# Shaping an antibody Fv against a CXXX repeat peptide modification system protein

The target is a CXXX repeat peptide modification system protein from Bacillota.

Target sequence: MSNEKVGIVSEQEKDEILNLYERKTALQELFSSLPCLNNDIAEIELIYEKIVADLGKTTVKLEHWWSEKARKYTWKSSANGSWKIDFNTNEIFLIKVE

Starting Fv: VH: QVQLQQSGPELVRPGASVKMSCKASGYDFTDEIMHWVKQRPGQALEWIGMIFTESGLPTLNQKFRGKATLNVDKSSNTAYMQLSSLTSEDSAVYYCARLNFLKAYWGQGTTLTVSS VL: DIQMTQSPASLSASVGETVTITCRASENIGKWLTWYQQKQGKSPQLLVYNANNLAEGVPSRFSGSGSGTQFSLKINSLQPEDFGGYFCQHKSYILVTFGGGTKLEVK

Here is the predicted structure of the unmutated complex.
Amino acid sequence: MSNEKVGIVSEQEKDEILNLYERKTALQELFSSLPCLNNDIAEIELIYEKIVADLGKTTVKLEHWWSEKARKYTWKSSANGSWKIDFNTNEIFLIKVE
Amino acid sequence: QVQLQQSGPELVRPGASVKMSCKASGYDFTDEIMHWVKQRPGQALEWIGMIFTESGLPTLNQKFRGKATLNVDKSSNTAYMQLSSLTSEDSAVYYCARLNFLKAYWGQGTTLTVSS
Amino acid sequence: DIQMTQSPASLSASVGETVTITCRASENIGKWLTWYQQKQGKSPQLLVYNANNLAEGVPSRFSGSGSGTQFSLKINSLQPEDFGGYFCQHKSYILVTFGGGTKLEVK
Repeated sequence: MSNEKVGIVSEQEKDEILNLYERKTALQELFSSLPCLNNDIAEIELIYEKIVADLGKTTVKLEHWWSEKARKYTWKSSANGSWKIDFNTNEIFLIKVE
Repeated sequence: QVQLQQSGPELVRPGASVKMSCKASGYDFTDEIMHWVKQRPGQALEWIGMIFTESGLPTLNQKFRGKATLNVDKSSNTAYMQLSSLTSEDSAVYYCARLNFLKAYWGQGTTLTVSS
Repeated sequence: DIQMTQSPASLSASVGETVTITCRASENIGKWLTWYQQKQGKSPQLLVYNANNLAEGVPSRFSGSGSGTQFSLKINSLQPEDFGGYFCQHKSYILVTFGGGTKLEVK
């Protein structure tokens, strides 16, 4: 596994992706809690549909953020790698597995 | 330039309902989770709940179920909280807040006074 | 539910002194702890995130420490502007909990 710094984003850009990541994870946790709800079946189905719709939109926004920033900053890329952000330093790393 | 502008102070009678607002600017409103927090005079902050601004899905602190109702209007970038069946215990400053693990942005607060 | 126990509830100190405020979580929360300062009549202001990271613009005389269940906020060499309220917060993805607060007063 290799880990190379390939860029840095602004504080505002870091805040954008952090909010999307937190939103996605929160929705995933709420989805996992659905079997434990005491609501009737119709209410659970409505909640389920809202979670799935929001999670889908959030995931698309996350993918768009990565592609848009990669295009803006022209980060080094690799066919077998992915980018990660350090939320404390705003640094972008290219991570290659194997 | 995240800004949260809350509606003005409210003076209401016991048993009434009140609706207060939090208008957001400086960020994409639908990317967020909006939080609501209560603070009685001289007391600690108390989390009311949160709402996913895209879907309008709320998650409430158990203590506030039946008391608070959270809503959003995406077209105006505004979150709303309604408090029902008001008592003197509901007299407090109410904040909206945008919270993530690294940052916090707070509205200026809305003062609610419930007086007979 | 996770509970945050903050102490002391009130503290008197003089300018130039060093003070420490503590928060204890009812279960292991890793480093998911935030410290706020709140002046009378104002909304909270972020001081420390992730237990030990200073927020932008916060003077270096503030420091946070701890992980798991025990956390501390330390203020070295108190300045006049440091008197006021202090709160800890735990935030997960779907829950937020506040400590009871500490009022820091000039002696």

Binder residues are marked HC (heavy chain) or LC (light chain) and numbered sequentially along each chain. Unmarked residues belong to the target. All structures and binding outcomes here are computer predictions, not measurements.

The site is mostly helical. HC CDR3 lies along a largely polar stretch from E11 to E22, and LC CDR3 continues toward L30. HC CDR2 covers a hydrophobic patch formed by L27, L30, I47 and I51, while HC CDR1 reaches K61.

## Trial 1: HC S55L/L57T

HC S55, which hydrogen-bonds to D54, becomes leucine, and HC L57, which rests against I47 and I51, becomes threonine. Predicted affinity falls sharply, so the starting design remains the running best.

HC L55 meets K50 but gives up the D54 bonds, while HC T57 trades I51 for L30. Either loss could be responsible.

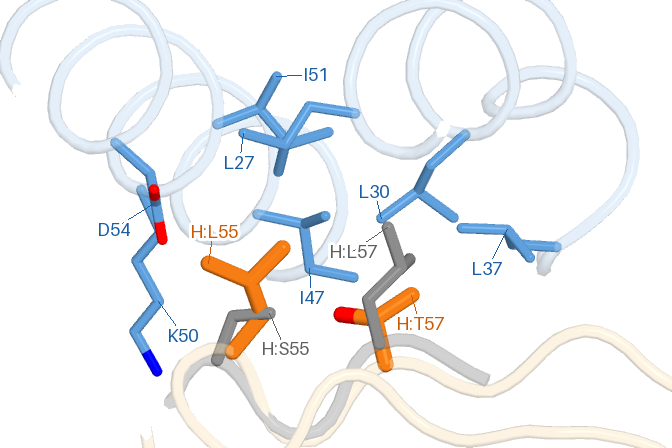
HC S55L/L57T near I47, K50, I51 and D54, with old side chains gray, new ones orange and target residues blue. The close-ups each come from a single predicted structure, whose polar contacts are dashed; the discussion ignores those that don't recur across predictions.

## Trial 2: HC L57F/F101E

HC L57 now becomes phenylalanine. HC F101, which lies against E22 and bonds to it through the backbone, becomes glutamate. In short, binding is likely much worse, and the pair is dropped.

HC F57 reaches L30 but loses I51. HC E101 keeps the backbone bond but brings a negative charge beside E22, probably causing repulsion.

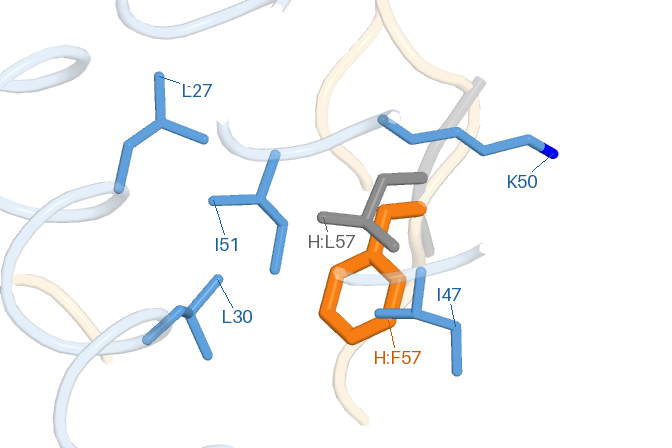
HC L57F among L27, L30, I47, K50 and I51.

## Trial 3: LC N53F/K91S

LC N53, which has no stable target contact, becomes phenylalanine, and LC K91, salt-bridged to E22, becomes serine. This variant is expected to be far less able to bind and is set aside.

No reliable bound structure emerges, so its contacts are unknown. Serine cannot form the salt bridge, which makes LC K91S the more plausible cause.

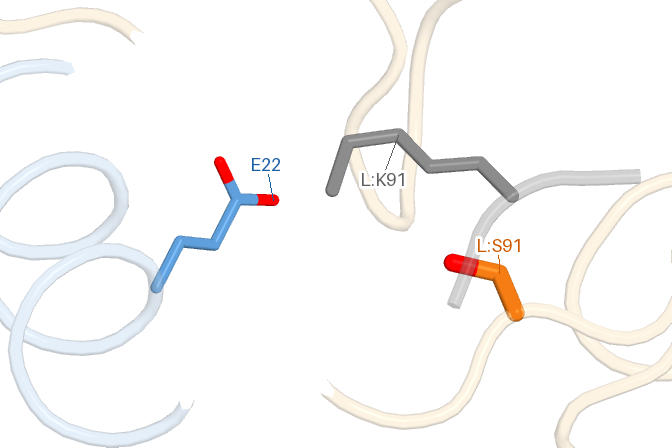
LC K91S beside E22.

## Trial 4: HC G56A/LC Y93V

HC G56, which grazes K50, becomes alanine. LC Y93, spread across Y21, E22, T25, A26 and E29, becomes valine. With these mutations, binding is predicted to weaken greatly, and neither is kept.

LC V93 no longer reaches Y21 or E22, HC A56 makes no lasting contact, and HC CDR1 loosens. Valine may be too short to cover this helix face.

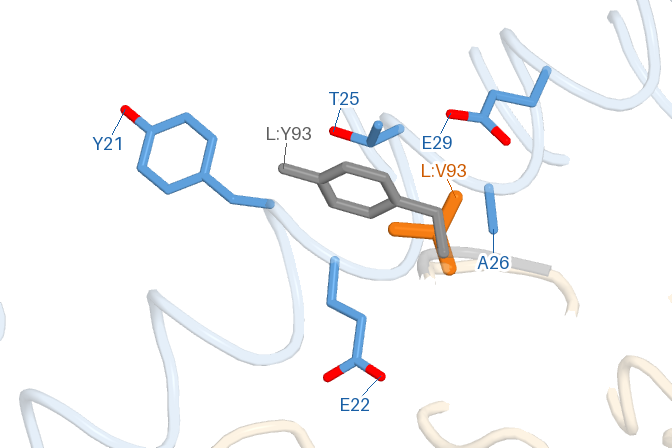
LC Y93V against Y21, E22, T25, A26 and E29.

## Trial 5: HC E54R/LC Y93W

HC E54, which touches D54 and forms a salt bridge with K57, becomes arginine, while the helix-covering LC Y93 becomes tryptophan. Computed affinity is greatly reduced, and the running best stands.

The binder cannot be placed with confidence. A positive charge facing K57 or an oversized ring could be responsible, but both explanations are conjecture.

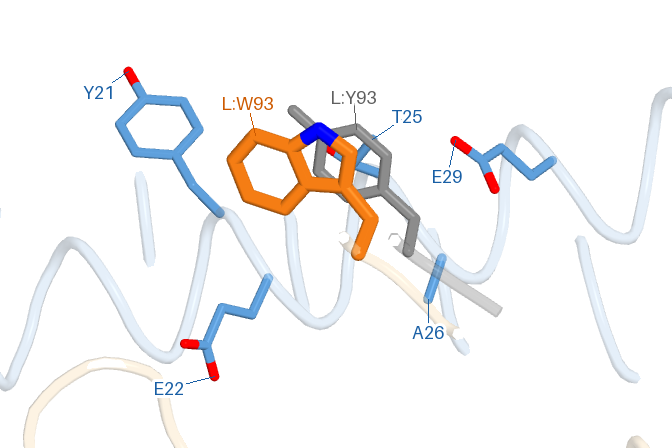
LC Y93W with Y21, E22, T25, A26 and E29.

## Trial 6: HC T30N/LC Y49S

HC T30, hydrogen-bonded to K61, becomes asparagine, and framework residue LC Y49, which brushes N88, becomes serine. The likely result is little change in binding, so the starting design stays.

HC N30 only skims R23 and K61, and LC S49 has no stable contact. The hydrogen bond to K61 appears dispensable.

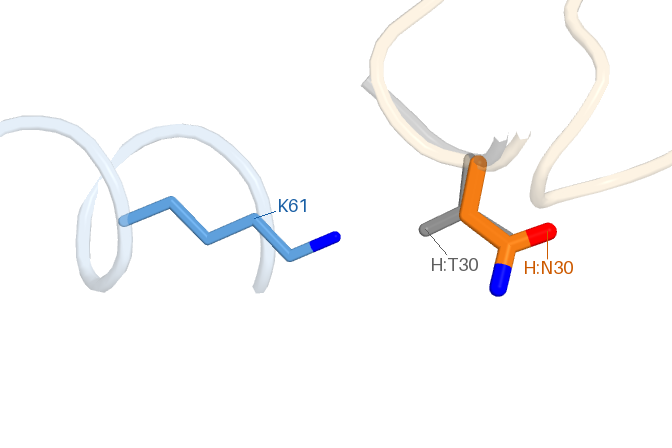
HC T30N beside K61.

## Trial 7: HC D31E/L102E

Glutamate replaces both HC D31, which touches L20 and pairs with K61, and HC L102, which nestles against K14, L18 and F87. The variant is predicted to bind less well and is discarded.

HC E31 keeps its salt bridge but leaves L20. HC E102 pairs with K14, yet loses F87 and sits near E11 and D15, whose repulsion may outweigh the new attraction.

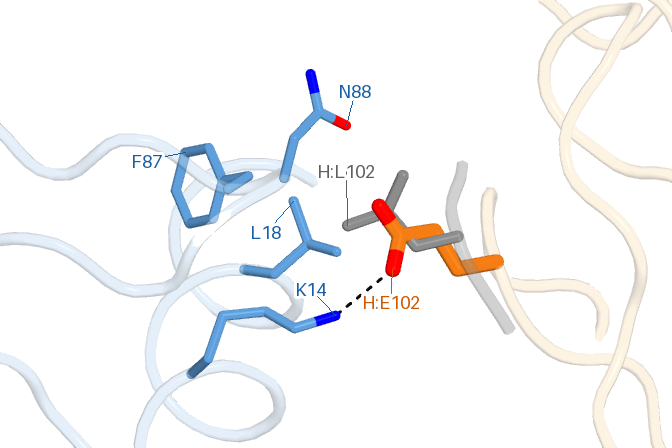
HC L102E among K14, L18, F87 and N88.

## Trial 8: HC Y105G

HC Y105, in only marginal contact with D15, becomes glycine. With this mutation, binding is expected to weaken, so tyrosine stays.

The glycine makes no stable contact, and losses appear elsewhere: HC E32 with R23, HC N100 with L18, and HC K103's packing against E11. The ring may support the binding loops, whereas glycine adds flexibility.

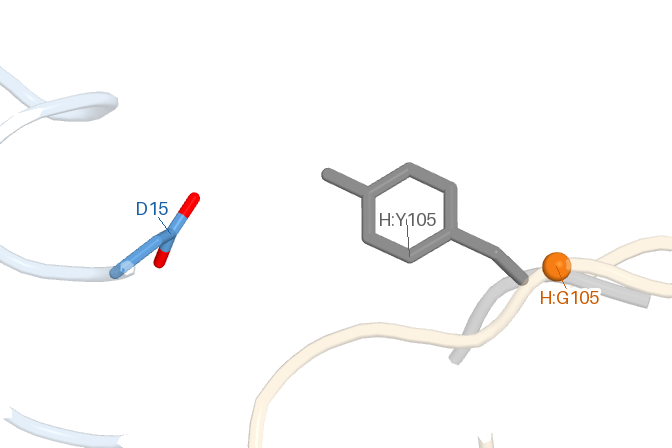
HC Y105G near D15.

## Trial 9: HC T30S/R98M

HC T30, the partner of K61, becomes serine, and HC R98, at the fringe of D15 and N19, becomes methionine. Predicted affinity drops, and the pair is not kept.

HC S30 loses the K61 bond, and HC M98 does not engage the target. Since losing that bond is tolerated in trial 6, removing a positive charge near D15 seems the likelier cost.

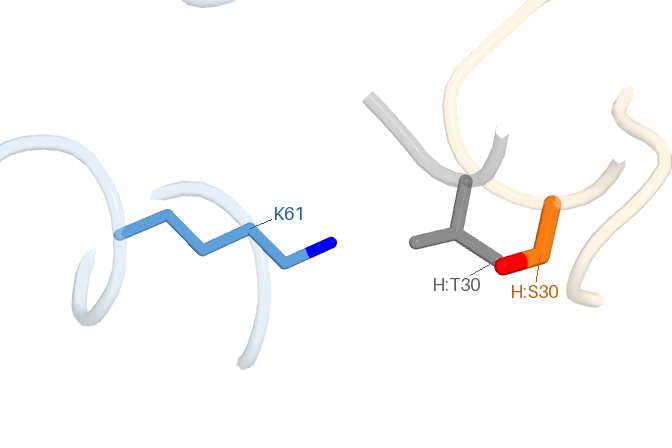
HC T30S beside K61.

## Trial 10: HC L102Q

HC L102, lying against K14, L18 and F87, becomes glutamine. In brief, better binding is predicted, and this variant becomes the running best.

HC Q102 retains L18 and hydrogen-bonds to K14 and the F87 backbone, although HC S55 loses some contact with D54. A neutral amide plausibly satisfies these polar partners without the repulsion that glutamate meets.

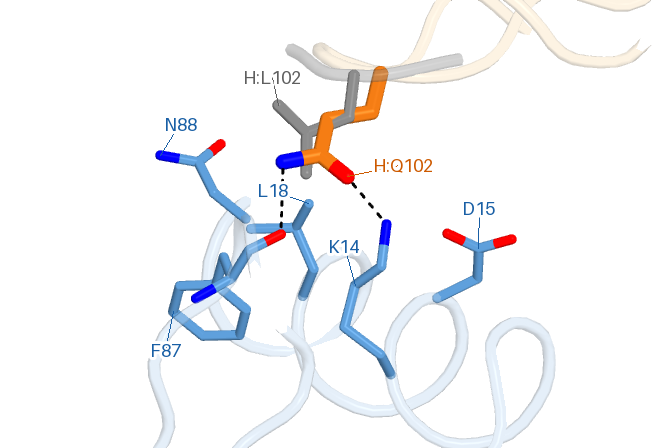
HC L102Q among K14, D15, L18, F87 and N88.

## Trial 11: LC W32R/Y93H

LC W32, without a regular target partner, becomes arginine. LC Y93, now covering E22, T25, A26 and E29, becomes histidine. The variant is expected to be better able to bind, and both mutations join the running best.

LC H93 keeps that coverage and adds a hydrogen bond to E29, while HC S55 regains its hold on D54. A compact polar ring may suit this surface. LC R32 stays off the target, though it could help indirectly.

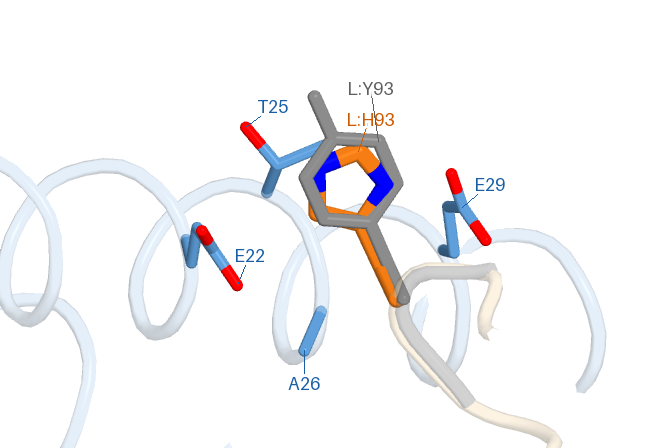
LC Y93H against E22, T25, A26 and E29.

## Trial 12: HC E32Y/LC I94R

HC E32, bonded to N19 and through its backbone to R23, becomes tyrosine. LC I94, against A26, E29 and L30, becomes arginine. With both introduced, binding is predicted to improve, and they are carried forward.

HC Y32 hydrogen-bonds to D15 and leans on N19. LC R94 keeps isoleucine's partners, while LC H93 loses E29. Both mutations make the binder less negative opposite an acidic helix, which may help, but their shares cannot be separated.

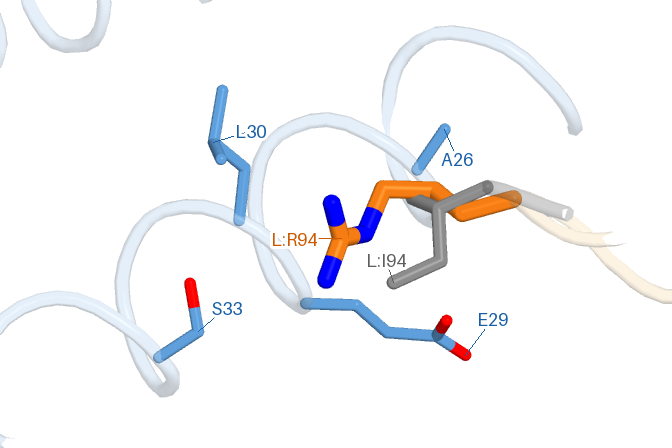
LC I94R beside A26, E29, L30 and S33.

## Trial 13: HC L57Y/Q102L

HC L57, now touching L30, I47, K50 and I51, becomes tyrosine. HC Q102, bonded to K14 and F87, reverts to leucine. Modelled affinity falls steeply, leaving the running best unchanged.

HC Y57 loses K50 and I51, and HC L102 touches K14 and L18 without hydrogen bonds. The reversion undoes an earlier gain, and the ring probably fits the hydrophobic patch poorly.

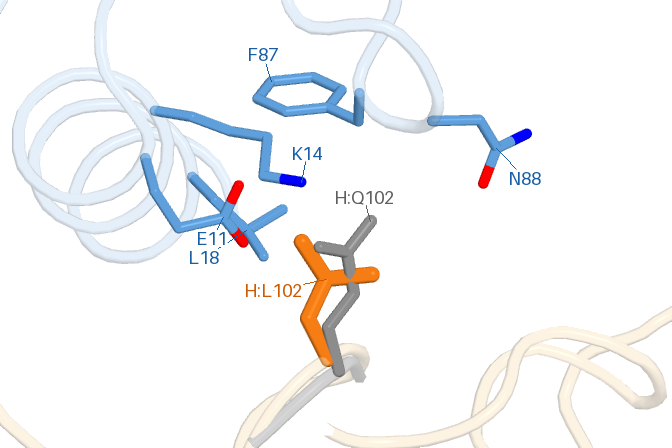
HC Q102L among E11, K14, L18, F87 and N88.

## Trial 14: HC N100Y/LC N50S

HC N100, hydrogen-bonded to D15 and N19, becomes tyrosine, and LC N50, just reaching N88, becomes serine. The prediction, in short, is much worse binding, and both are rejected.

HC Y100 keeps a bond to D15 and spreads onto L18 and E22 but loses N19. LC S50 has no stable contact. The HC S55 bonds to D54 also vanish, suggesting that the bulky ring shifts the binder.

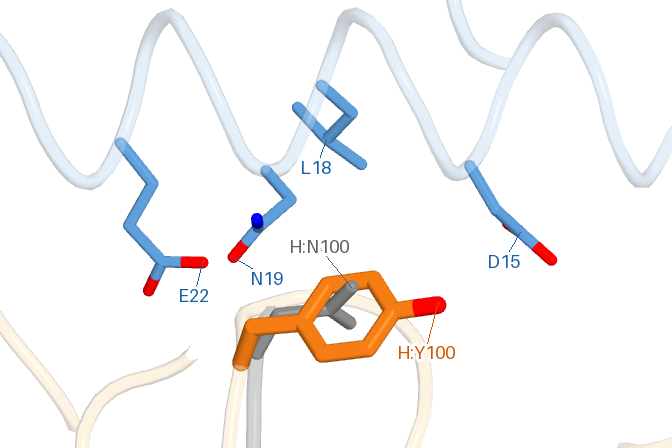
HC N100Y among D15, L18, N19 and E22.

## Trial 15: HC Q102V/LC R94M

HC Q102, engaged with K14, L18 and F87, becomes valine, and LC R94, against A26, E29 and L30, becomes methionine. The variant is predicted to be less able to bind and is not adopted.

HC V102 retains only L18, whereas LC M94 keeps arginine's neighbours. The missing glutamine bonds are a likely cause, though lost charge near E29 may contribute.

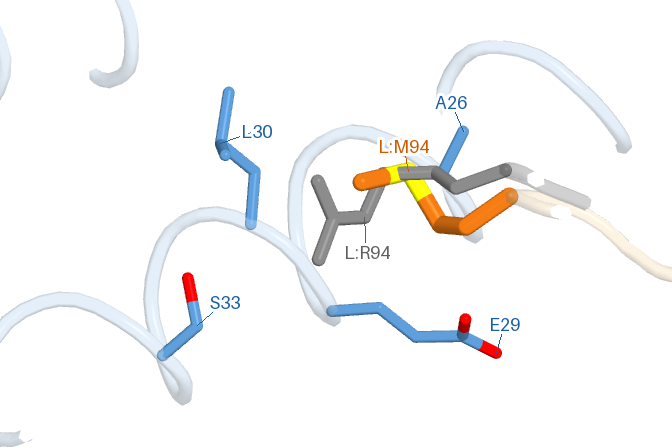
LC R94M beside A26, E29, L30 and S33.

## Trial 16: HC N100I

HC N100, bridging D15 and N19, becomes isoleucine. With this substitution, binding is expected to weaken, so asparagine remains.

HC I100 makes only glancing contact with D15, N19 and E22. Similar in size to asparagine but nonpolar, it points to hydrogen bonding as this position's main role.

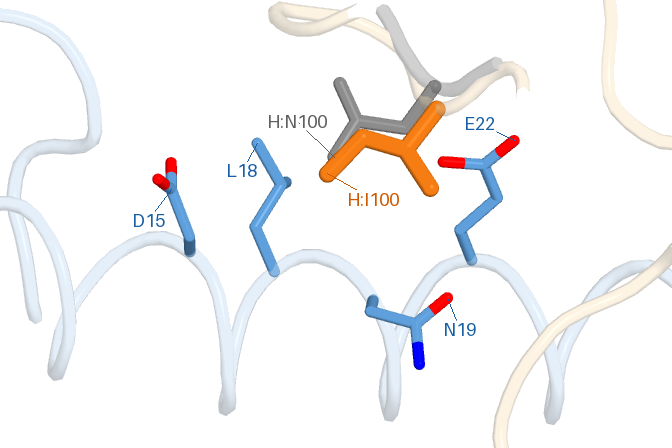
HC N100I among D15, L18, N19 and E22.

## The resulting design

The overall best comes from trial 12 and carries HC E32Y/L102Q and LC W32R/Y93H/I94R. It is predicted to bind far better than the starting Fv, with a confidently modelled interface.

Final Fv: VH: QVQLQQSGPELVRPGASVKMSCKASGYDFTDYIMHWVKQRPGQALEWIGMIFTESGLPTLNQKFRGKATLNVDKSSNTAYMQLSSLTSEDSAVYYCARLNFQKAYWGQGTTLTVSS VL: DIQMTQSPASLSASVGETVTITCRASENIGKRLTWYQQKQGKSPQLLVYNANNLAEGVPSRFSGSGSGTQFSLKINSLQPEDFGGYFCQHKSHRLVTFGGGTKLEVK

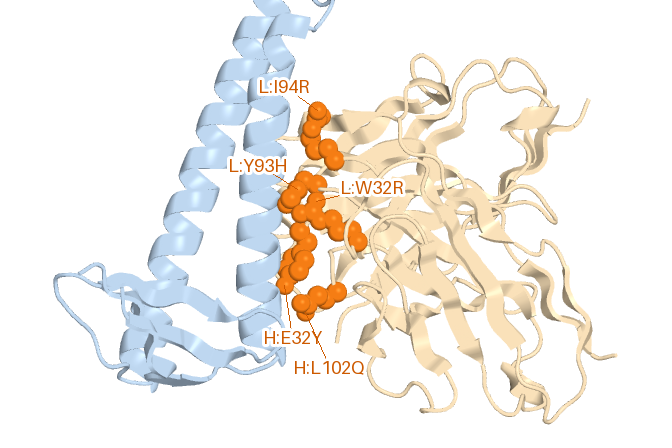
The whole final complex, with the target pale blue, the binder pale orange and the mutated side chains as orange spheres.

## What this target wants from a binder

Around K14, D15 and N19, the predictions favor neutral hydrogen-bonding side chains. Single mutations support HC Q102 and HC N100, while the case for HC Y32 rests on a paired change. The target's acids are met by positive partners: HC K103 at E11, HC R98 at D15 and LC K91 at E22. HC F101 and LC H93 lay rings along the same helix, with LC R94 beside E29.

At the hydrophobic patch, the favored design keeps HC F52 and HC L57. Every replacement of that leucine loses I51, although none is tested alone. At the rim, the small HC S55 bonds to D54, and the acidic HC E54 and HC D31 pair with K57 and K61.

The predictions argue against acids facing E11, D15 or E22, bulky or nonpolar replacements for HC N100, and glycine in place of HC Y105, which seems to matter despite scarcely meeting the target.